Researcher: The target is a bacterial FimD/PapC C-terminal domain-containing protein, and the binder is a nanobody.

Target sequence: TVDMKNLVGRTIILIVRDVSGEFLPIGAQIIDDKNTSQSIIGQGGMAFVRGWDPEQQHLYVEWDKNKCLIKTNSAKQYAQDMPAGKIVQMEVSCIPQ

Starting nanobody: QVQLQESGGGLVQPGGSLRLSCAASGSISRIYDMGWYRQAPGKQREQVATIIDDDYLYYADSVKGRFTISRDNAKNTVYLQMNSLKPEDTAVYYCNARSVGYYGVPQESWGQGTQVTVSS

Predicted starting complex, target first:
């Protein structure tokens, strides 16, 4: 029996900017601590991420020879404010590594 | 709502220093970014320095090494120490805050601006 871990849970829409306020490049990869691809940056810095728990997992953005860490301090506040079942949308900054 | 009040602008000679202050009031616990922008006549508003997510400091290349952003959490105030001022630093400086609004929608707040003029 296959246990499907793709839970019916919160989908997070991230709007990802660099520290200068510019959207990250289209096609940049969002990867986790284990270097596994989780999502891709689209137009307007937008990426769809599922099942992300900022307290347990770091997310990075990678493109060309660049890598940055998605800041998580505000992510808890967004989650606390959203009604159950709603898609969470948040604007985050990515700090150069 | 977040309200921002700037102070500290003025006229200064090249090479001089000024310290800008921005006091925040209202829903300040929801602020996650706070910083300074500037706009010279006929130019677009540009980011100068920002405290990102309470701990990362960003500076525009044009001000690195000359400007220092800092915060006094007890007074809910952000400062911009501007040293080695140049005529090209002449602009209206605006305080800016980004905060978490209703349903997580980002909110942006601006101060009224304070004039900095660097001239002989």
């Amino acid at each position: 029996t296959v246990d499907m871990k793709n839970l019916v849970g919160r989908t997070i829409i991230l709007i990802v900017r660099d520290v200068s306020g510019e959207f990250l490049p289209i096609g940049a990869q969002i990867i986790d601590d284990k270097n596994t691809s989780q999502s891709i940056i689209g137009q307007g810095g937008m990426a769809f991420v599922r099942g992300w728990d900022p307290e347990q997992q770091h997310l990075y953005v990678e493109w060309d020879k660049n890598k940055c860490l998605i800041k998580t301090n505000s992510a808890k506040q967004y989650a606390q404010d959203m009604p159950a079942g709603k898609i969470v949308q948040m604007e985050v900054s990515c700090i150069p590594q | 709502q977040v309200q921002l009040q700037e102070s500290g602008g003025g006229l200064v000679q090249p090479g001089g220093s000024l310290r800008l202050s921005c006091a925040a009031s209202g829903s300040i616990s929801r602020i996650y970014d706070m910083g300074w922008y500037r706009q010279a006549p006929g130019k677009q508003r540009e980011q100068v320095a920002t405290i990102i997510d309470d701990d990362y400091l960003y500076y525009a290349d044009s001000v690195k090494g000359r400007f220092t952003i800092s915060r006094d959490n007890a007074k809910n105030t952000v400062y911009l120490q501007m040293n080695s001022l140049k005529p090209e630093d002449t602009a209206v400086y605006y305080c800016n805050a980004r905060s978490v609004g209703y349903y997580g929608v980002p909110q942006e707040s601006w101060g009224q601006g304070t004039q900095v003029t660097v001239s002989s």

How does the starting design sit?

Modeller: All structures and binding effects here are computed predictions, not laboratory measurements. Numbering is sequential along each chain, with no antibody scheme, and residues are the nanobody's unless assigned to the target.

In CDR2, Ile52, Tyr56 and Tyr58 gather around target Val19, while Asp53 and Asp55 meet target Lys71. In CDR1, Arg30 pairs with target Asp81 and Tyr32 rests on target Ser74. CDR3 reaches target Tyr78, Met82 and Glu91.

Researcher: Asp53 lies against target Lys71 and Asn73 and hydrogen-bonds to the backbone of target Asn73 and Ser74. Does Asp53Tyr retain, exceed or fall short of the starting design's binding?

Modeller: It is predicted to fall short, with no reliable placement on the target. A bulky ring may fit poorly where a short carboxylate meets the backbone.

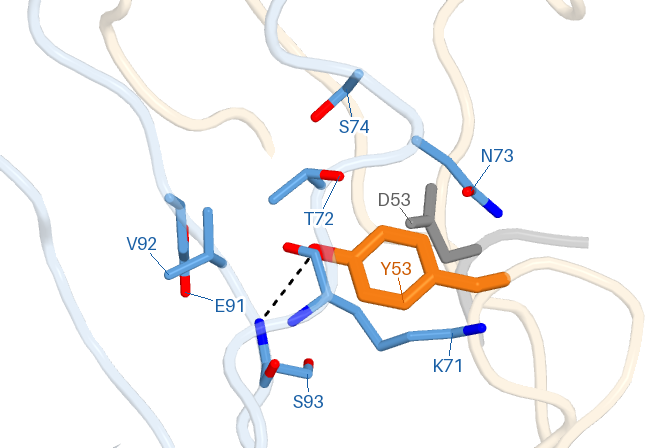
Asp53Tyr, with the old side chain gray, the new one orange and target residues, including Lys71, Asn73 and Ser74, blue. Each close-up shows one of several predicted models, with close polar atoms joined by dashes; the text counts only contacts that most of the models share.

Researcher: Is Asp53Gly, which removes that side chain altogether, likely to hurt the interaction?

Modeller: Yes, it is predicted to hurt, and the binding position becomes uncertain. Since glycine also does worse, the aspartate probably contributes more than small size.

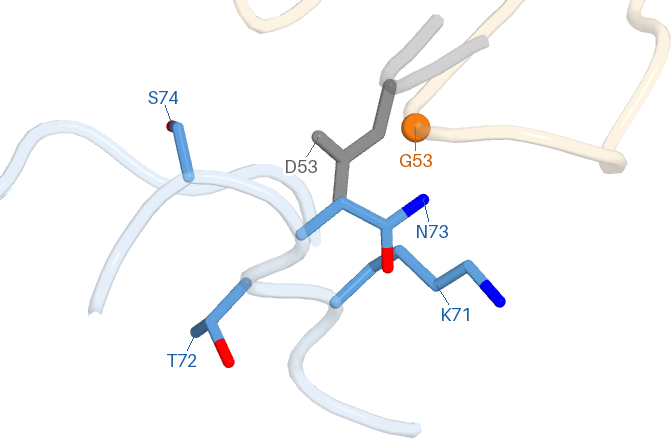
Asp53Gly beside target Lys71, Thr72, Asn73 and Ser74.

Researcher: Tyr103 in CDR3 rests on target Met82. Would I regret ordering Tyr103Met?

Modeller: Not really; predicted binding is about unchanged, so the start remains the running best. Methionine only grazes target Asp81, Met82 and Pro83, while the backbone of nanobody Ser29 gains a hydrogen bond to target Gln77. The ring seems dispensable.

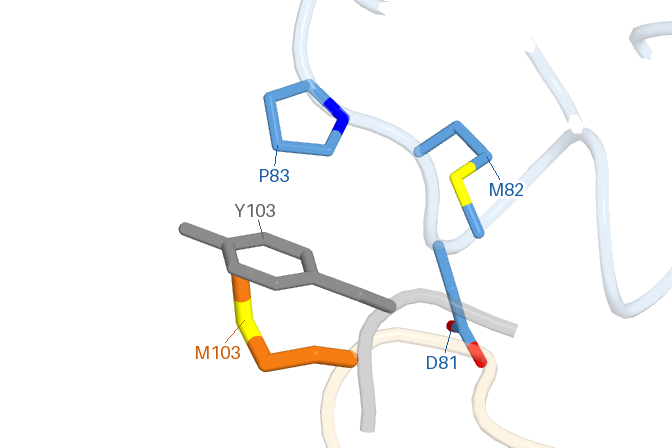
Tyr103Met beside target Asp81, Met82 and Pro83.

Researcher: Arg98 in CDR3 sits near another positive charge, target Arg17. What would you expect Arg98Leu to do to binding?

Modeller: I would expect it to weaken binding, and no dependable complex emerges. Removing a repulsion sounds helpful, so the contacts don't explain this result.

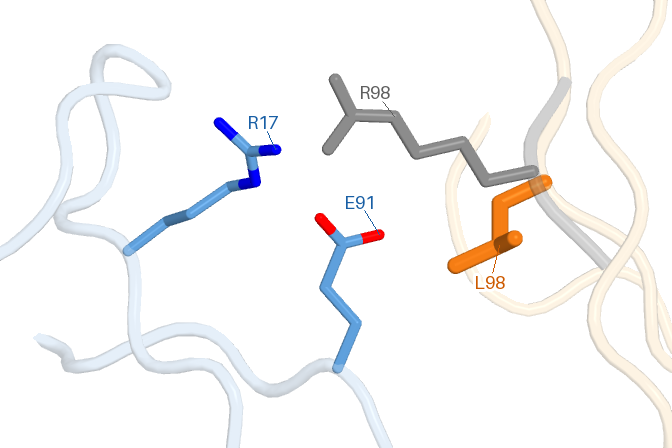
Arg98Leu laid onto the earlier design's pose, with target Arg17 and Glu91.

Researcher: Tyr32 leans on target Ser74. Does Tyr32Thr leave the target bound more firmly than the running best does?

Modeller: No, about as firmly in the prediction, and it is not kept. Threonine still touches target Ser74, suggesting that a small polar residue can stand in for the ring.

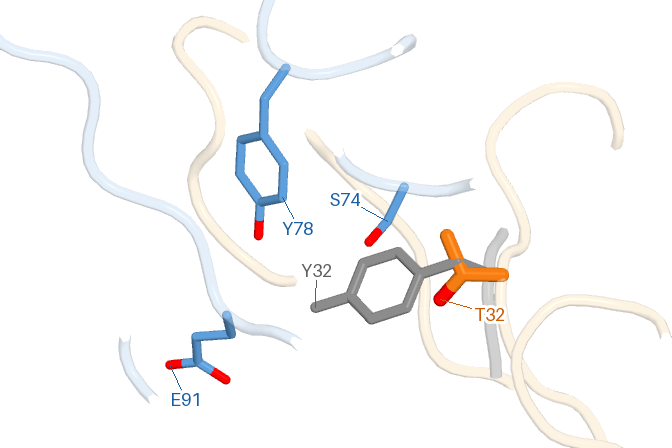
Tyr32Thr with target Ser74, Tyr78 and Glu91.

Researcher: Tyr58 covers target Val19 and Ser20. Does Tyr58Leu match, exceed or fall short of the running best?

Modeller: Its predicted binding falls far short, without a settled pose. Leucine is hydrophobic too, but may lack the reach and flat face needed to cover this target loop.

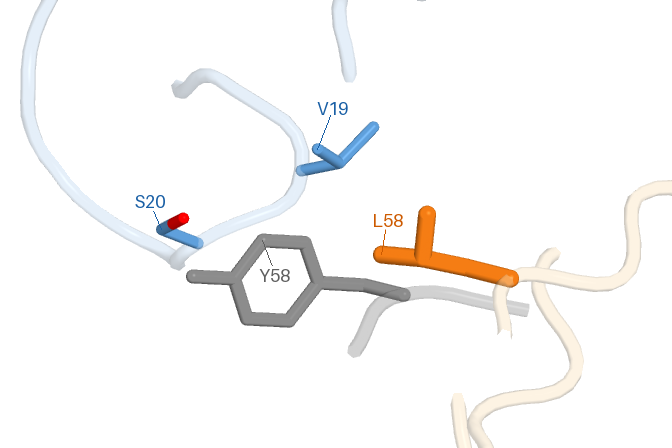
Tyr58Leu with target Val19 and Ser20.

Researcher: Back at Tyr32, next to target Ser74, is Tyr32Ile likely to hurt the interaction?

Modeller: Yes, it is predicted to hurt badly, and the nanobody cannot be placed with confidence. Isoleucine branches like the tolerated threonine but has no hydroxyl, so this spot may need a polar group.

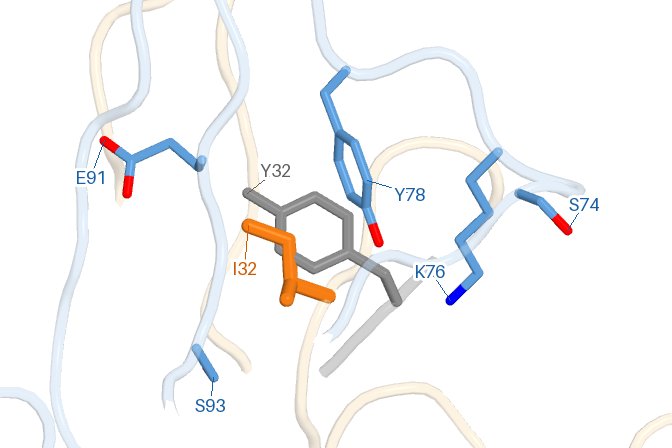
Tyr32Ile with target residues including Ser74, Tyr78 and Ser93.

Researcher: Tyr56 presses against target Val19 and Ile95. Is Tyr56Leu a substitution I'd regret ordering?

Modeller: Probably; computed binding gets far worse, with no trustworthy pose. The broad ring may bridge those hydrophobic side chains in a way leucine cannot.

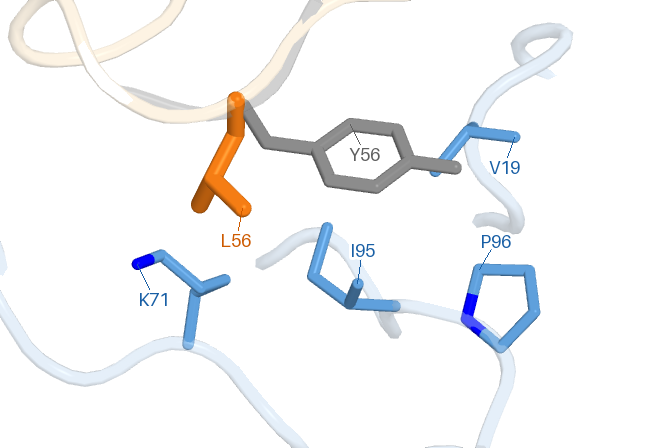
Tyr56Leu laid onto the earlier design's pose, with target Val19, Lys71, Ile95 and Pro96.

Researcher: Arg30 forms a salt bridge with target Asp81. What should Arg30Ser do to binding strength, if anything?

Modeller: It is predicted to weaken it, leaving the docking uncertain. Serine is short and neutral, so losing the charge pair is the likely cost.

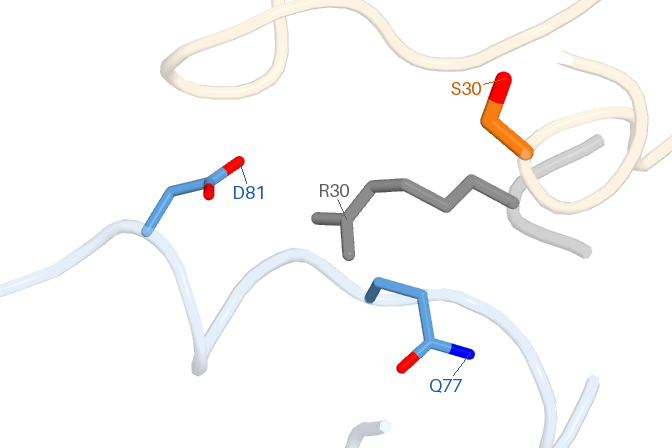
Arg30Ser with target Gln77 and Asp81.

Researcher: Gly104 in CDR3 just brushes target Tyr78, Met82 and Gln89. Does Gly104Glu hold the target more firmly?

Modeller: No, about as firmly, as modelled. Glutamate finds no lasting partner on the target, perhaps because it faces solvent. Glycine stays.

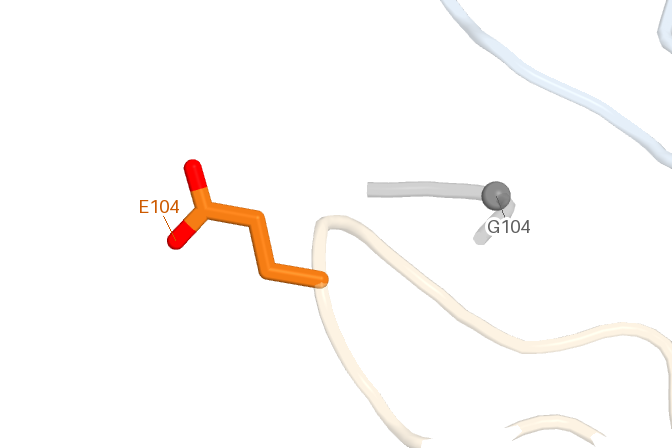
Gly104Glu, with the old binder laid onto the new pose and no target residue close enough to draw.

Researcher: Its neighbour Val105 has no consistent contact with the target. Does Val105Ala retain, exceed or fall short of the running best's binding?

Modeller: It is predicted to retain it. Alanine makes no stable contact either, which probably explains why the trim matters little. The start is still the running best.

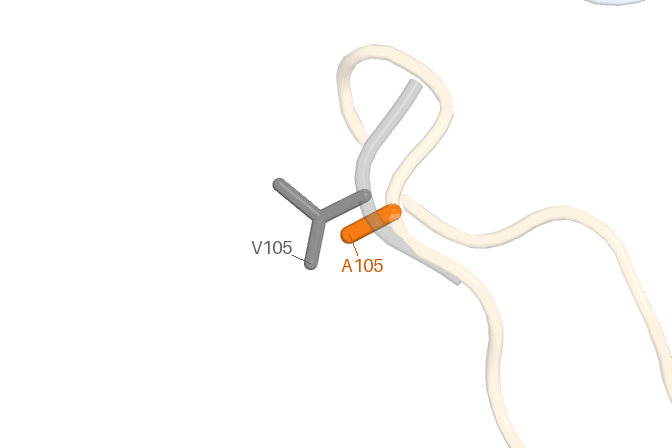
Val105Ala, with no target residue close enough to draw.

Researcher: Pro106 in CDR3 sits against target Glu91. Is Pro106Asn likely to hurt the interaction?

Modeller: No, it is predicted to help, and this becomes the running best. Asparagine stays against target Glu91 and hydrogen-bonds to both it and target Tyr78, so its amide probably satisfies polar groups that proline cannot. Elsewhere, Arg30 gains contact with target Gln77, Tyr102 meets target Asp81, and Asp53 adds a hydrogen bond to the backbone of target Thr72.

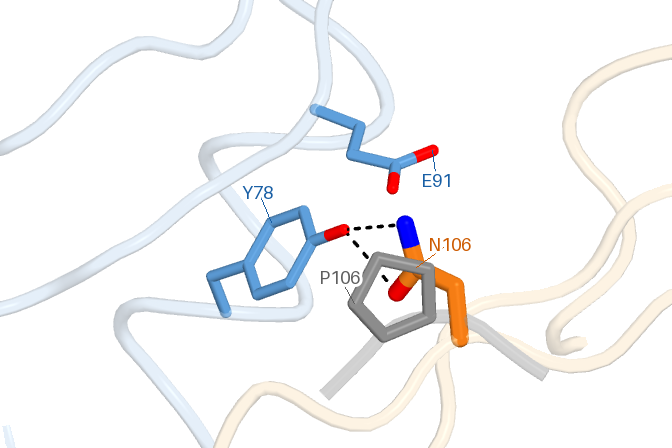
Pro106Asn with target Tyr78 and Glu91.

Researcher: With Asn106 carried forward, Asp53 bonds to the target backbone from Thr72 to Ser74. Would I regret ordering Asp53Tyr on this background?

Modeller: Probably; predicted binding gets far worse. Tyrosine touches target Lys71, Thr72, Asn73 and Ser93 and hydrogen-bonds to the backbone of target Lys71 and Ser93, while nanobody Tyr103 picks up contact with target Met82. These gains apparently cannot replace the aspartate's charge and fit.

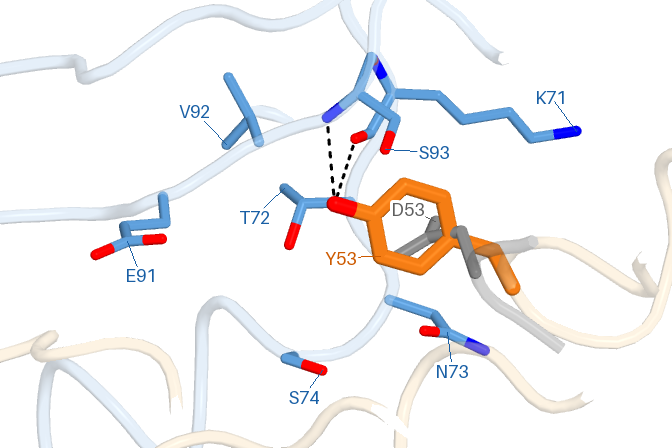
Asp53Tyr with target residues including Lys71, Thr72, Asn73 and Ser93.

Researcher: Ile52 nestles against target Val19. What would you expect from Ile52Leu?

Modeller: Much weaker predicted binding, and no convincing arrangement of the complex. The two side chains are isomers, so the position of the branch probably matters to the fit.

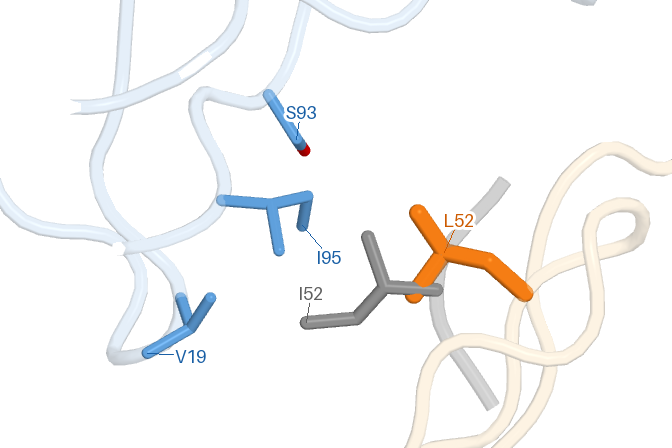
Ile52Leu laid onto the earlier design's pose, with target Val19, Ser93 and Ile95.

Researcher: Gly101 in CDR3 skims target Asp81. Does Gly101Ser leave the target bound more firmly?

Modeller: No, less firmly in the prediction, and serine has no persistent target contact. Hydrogen bonds appear from Asp33, Asp53 and Asp55 to target Ser93, Ser74 and Asn73, respectively. However, Tyr56, Val100 and Tyr102 lose their respective contacts with target Val19, Gln77 and Asp81. Glycine may permit a loop shape that seats the nanobody better.

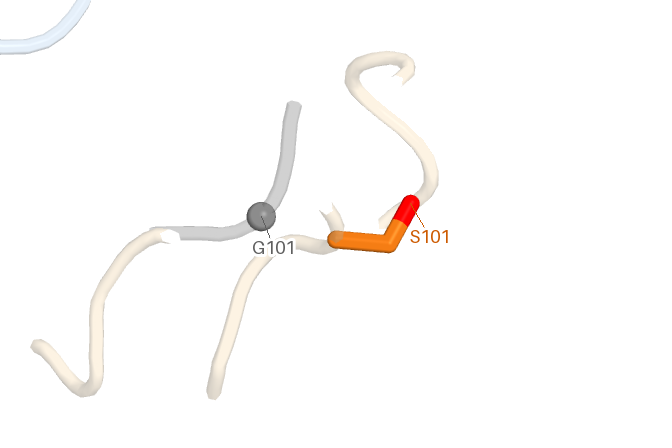
Gly101Ser, with no target residue near enough to show.

Researcher: Asn106 hydrogen-bonds to target Tyr78 and Glu91. Does Asn106Met match, exceed or fall short of the running best?

Modeller: Computed binding falls far short, and the pose is unresolved. Methionine has neither asparagine's amide nor proline's compactness, and probably suits this polar spot poorly.

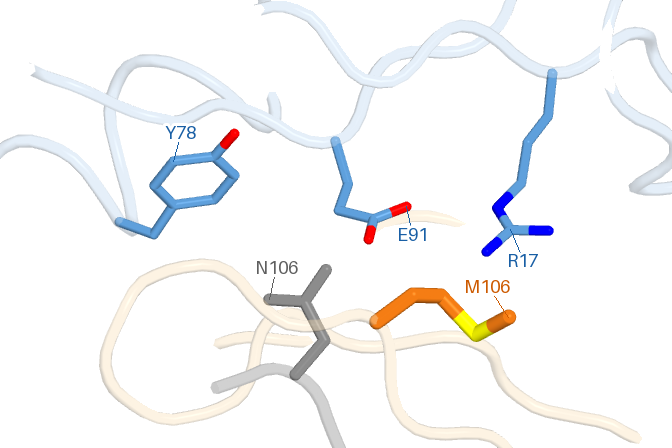
Asn106Met with target Arg17, Tyr78 and Glu91.

Researcher: Tyr32 still rests on target Ser74. Is Tyr32Lys likely to hurt the interaction?

Modeller: No, it is predicted to help, and it joins Asn106 in the running best. Lysine hydrogen-bonds to target Ser93. Nanobody Tyr103 gains contact with target Met82, though Asp53 loses its bonds to the backbone of target Thr72 and Asn73. A polar group seems useful here, as with tyrosine and threonine, and lysine's flexible reach may supply the advantage.

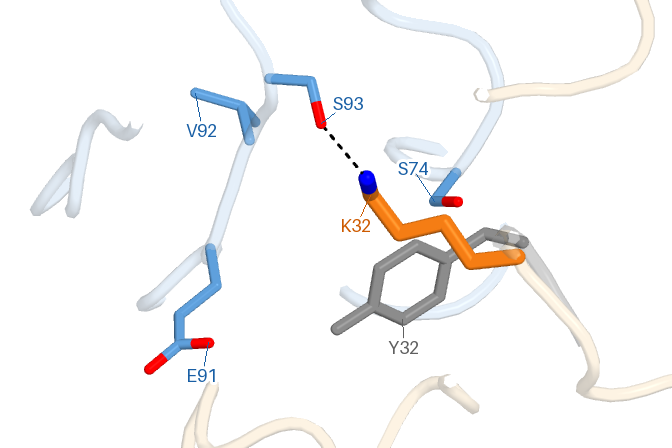
Tyr32Lys with target Ser74, Glu91, Val92 and Ser93.

Researcher: At this step Tyr56 lies across target Val19, Ile95 and Pro96. Would I regret ordering Tyr56Leu here?

Modeller: Probably; modelled binding again gets far worse, with no reliable placement. The same result on both backgrounds suggests that this patch needs more than leucine's smaller surface.

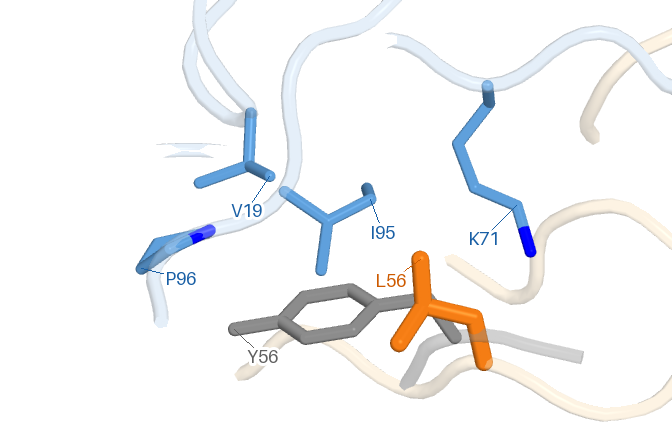
Tyr56Leu overlaid on the earlier design's pose, beside target Val19, Lys71, Ile95 and Pro96.

Researcher: Which design is best overall?

Modeller: The one carrying Tyr32Lys and Pro106Asn. It is predicted to bind far better than the start, and its interface is modelled with confidence.

Final nanobody: QVQLQESGGGLVQPGGSLRLSCAASGSISRIKDMGWYRQAPGKQREQVATIIDDDYLYYADSVKGRFTISRDNAKNTVYLQMNSLKPEDTAVYYCNARSVGYYGVNQESWGQGTQVTVSS

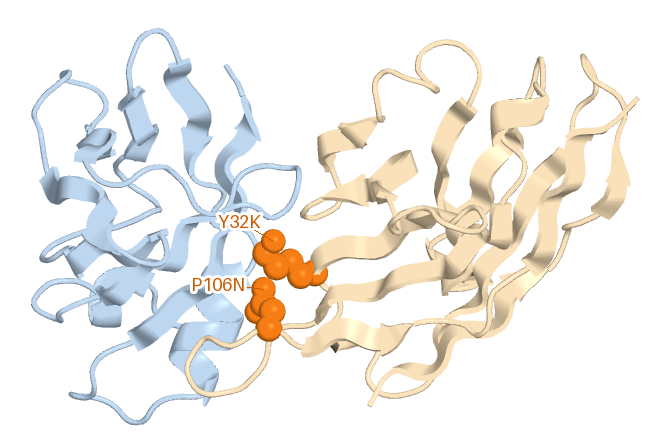
The whole final complex, with the target pale blue, the nanobody pale orange and its Lys32 and Asn106 side chains as orange spheres.

Researcher: What does this target want from a binder?

Modeller: The predictions favor a closely fitted hydrophobic cluster of Ile52, Tyr56 and Tyr58 around target Val19, with Tyr56 extending to target Ile95 and Pro96. They also favor complementary charges: Asp53 beside target Lys71 and Asn73, and Arg30 opposite target Asp81. Asp55 forms a salt bridge with target Lys71, though no substitution tests its importance.

The predicted gains come from polar side chains that reach hydrogen-bond partners: Lys32 for target Ser93, and Asn106 by target Tyr78 and Glu91. Positions 103 to 105 tolerate the substitutions tried, without benefit.

The predictions argue against leucine at 52, 56 or 58, tyrosine or glycine at 53, isoleucine at 32, methionine at 106, and serine at 30 or 101. They also favor keeping Arg98 over leucine, despite the like charge of target Arg17 nearby.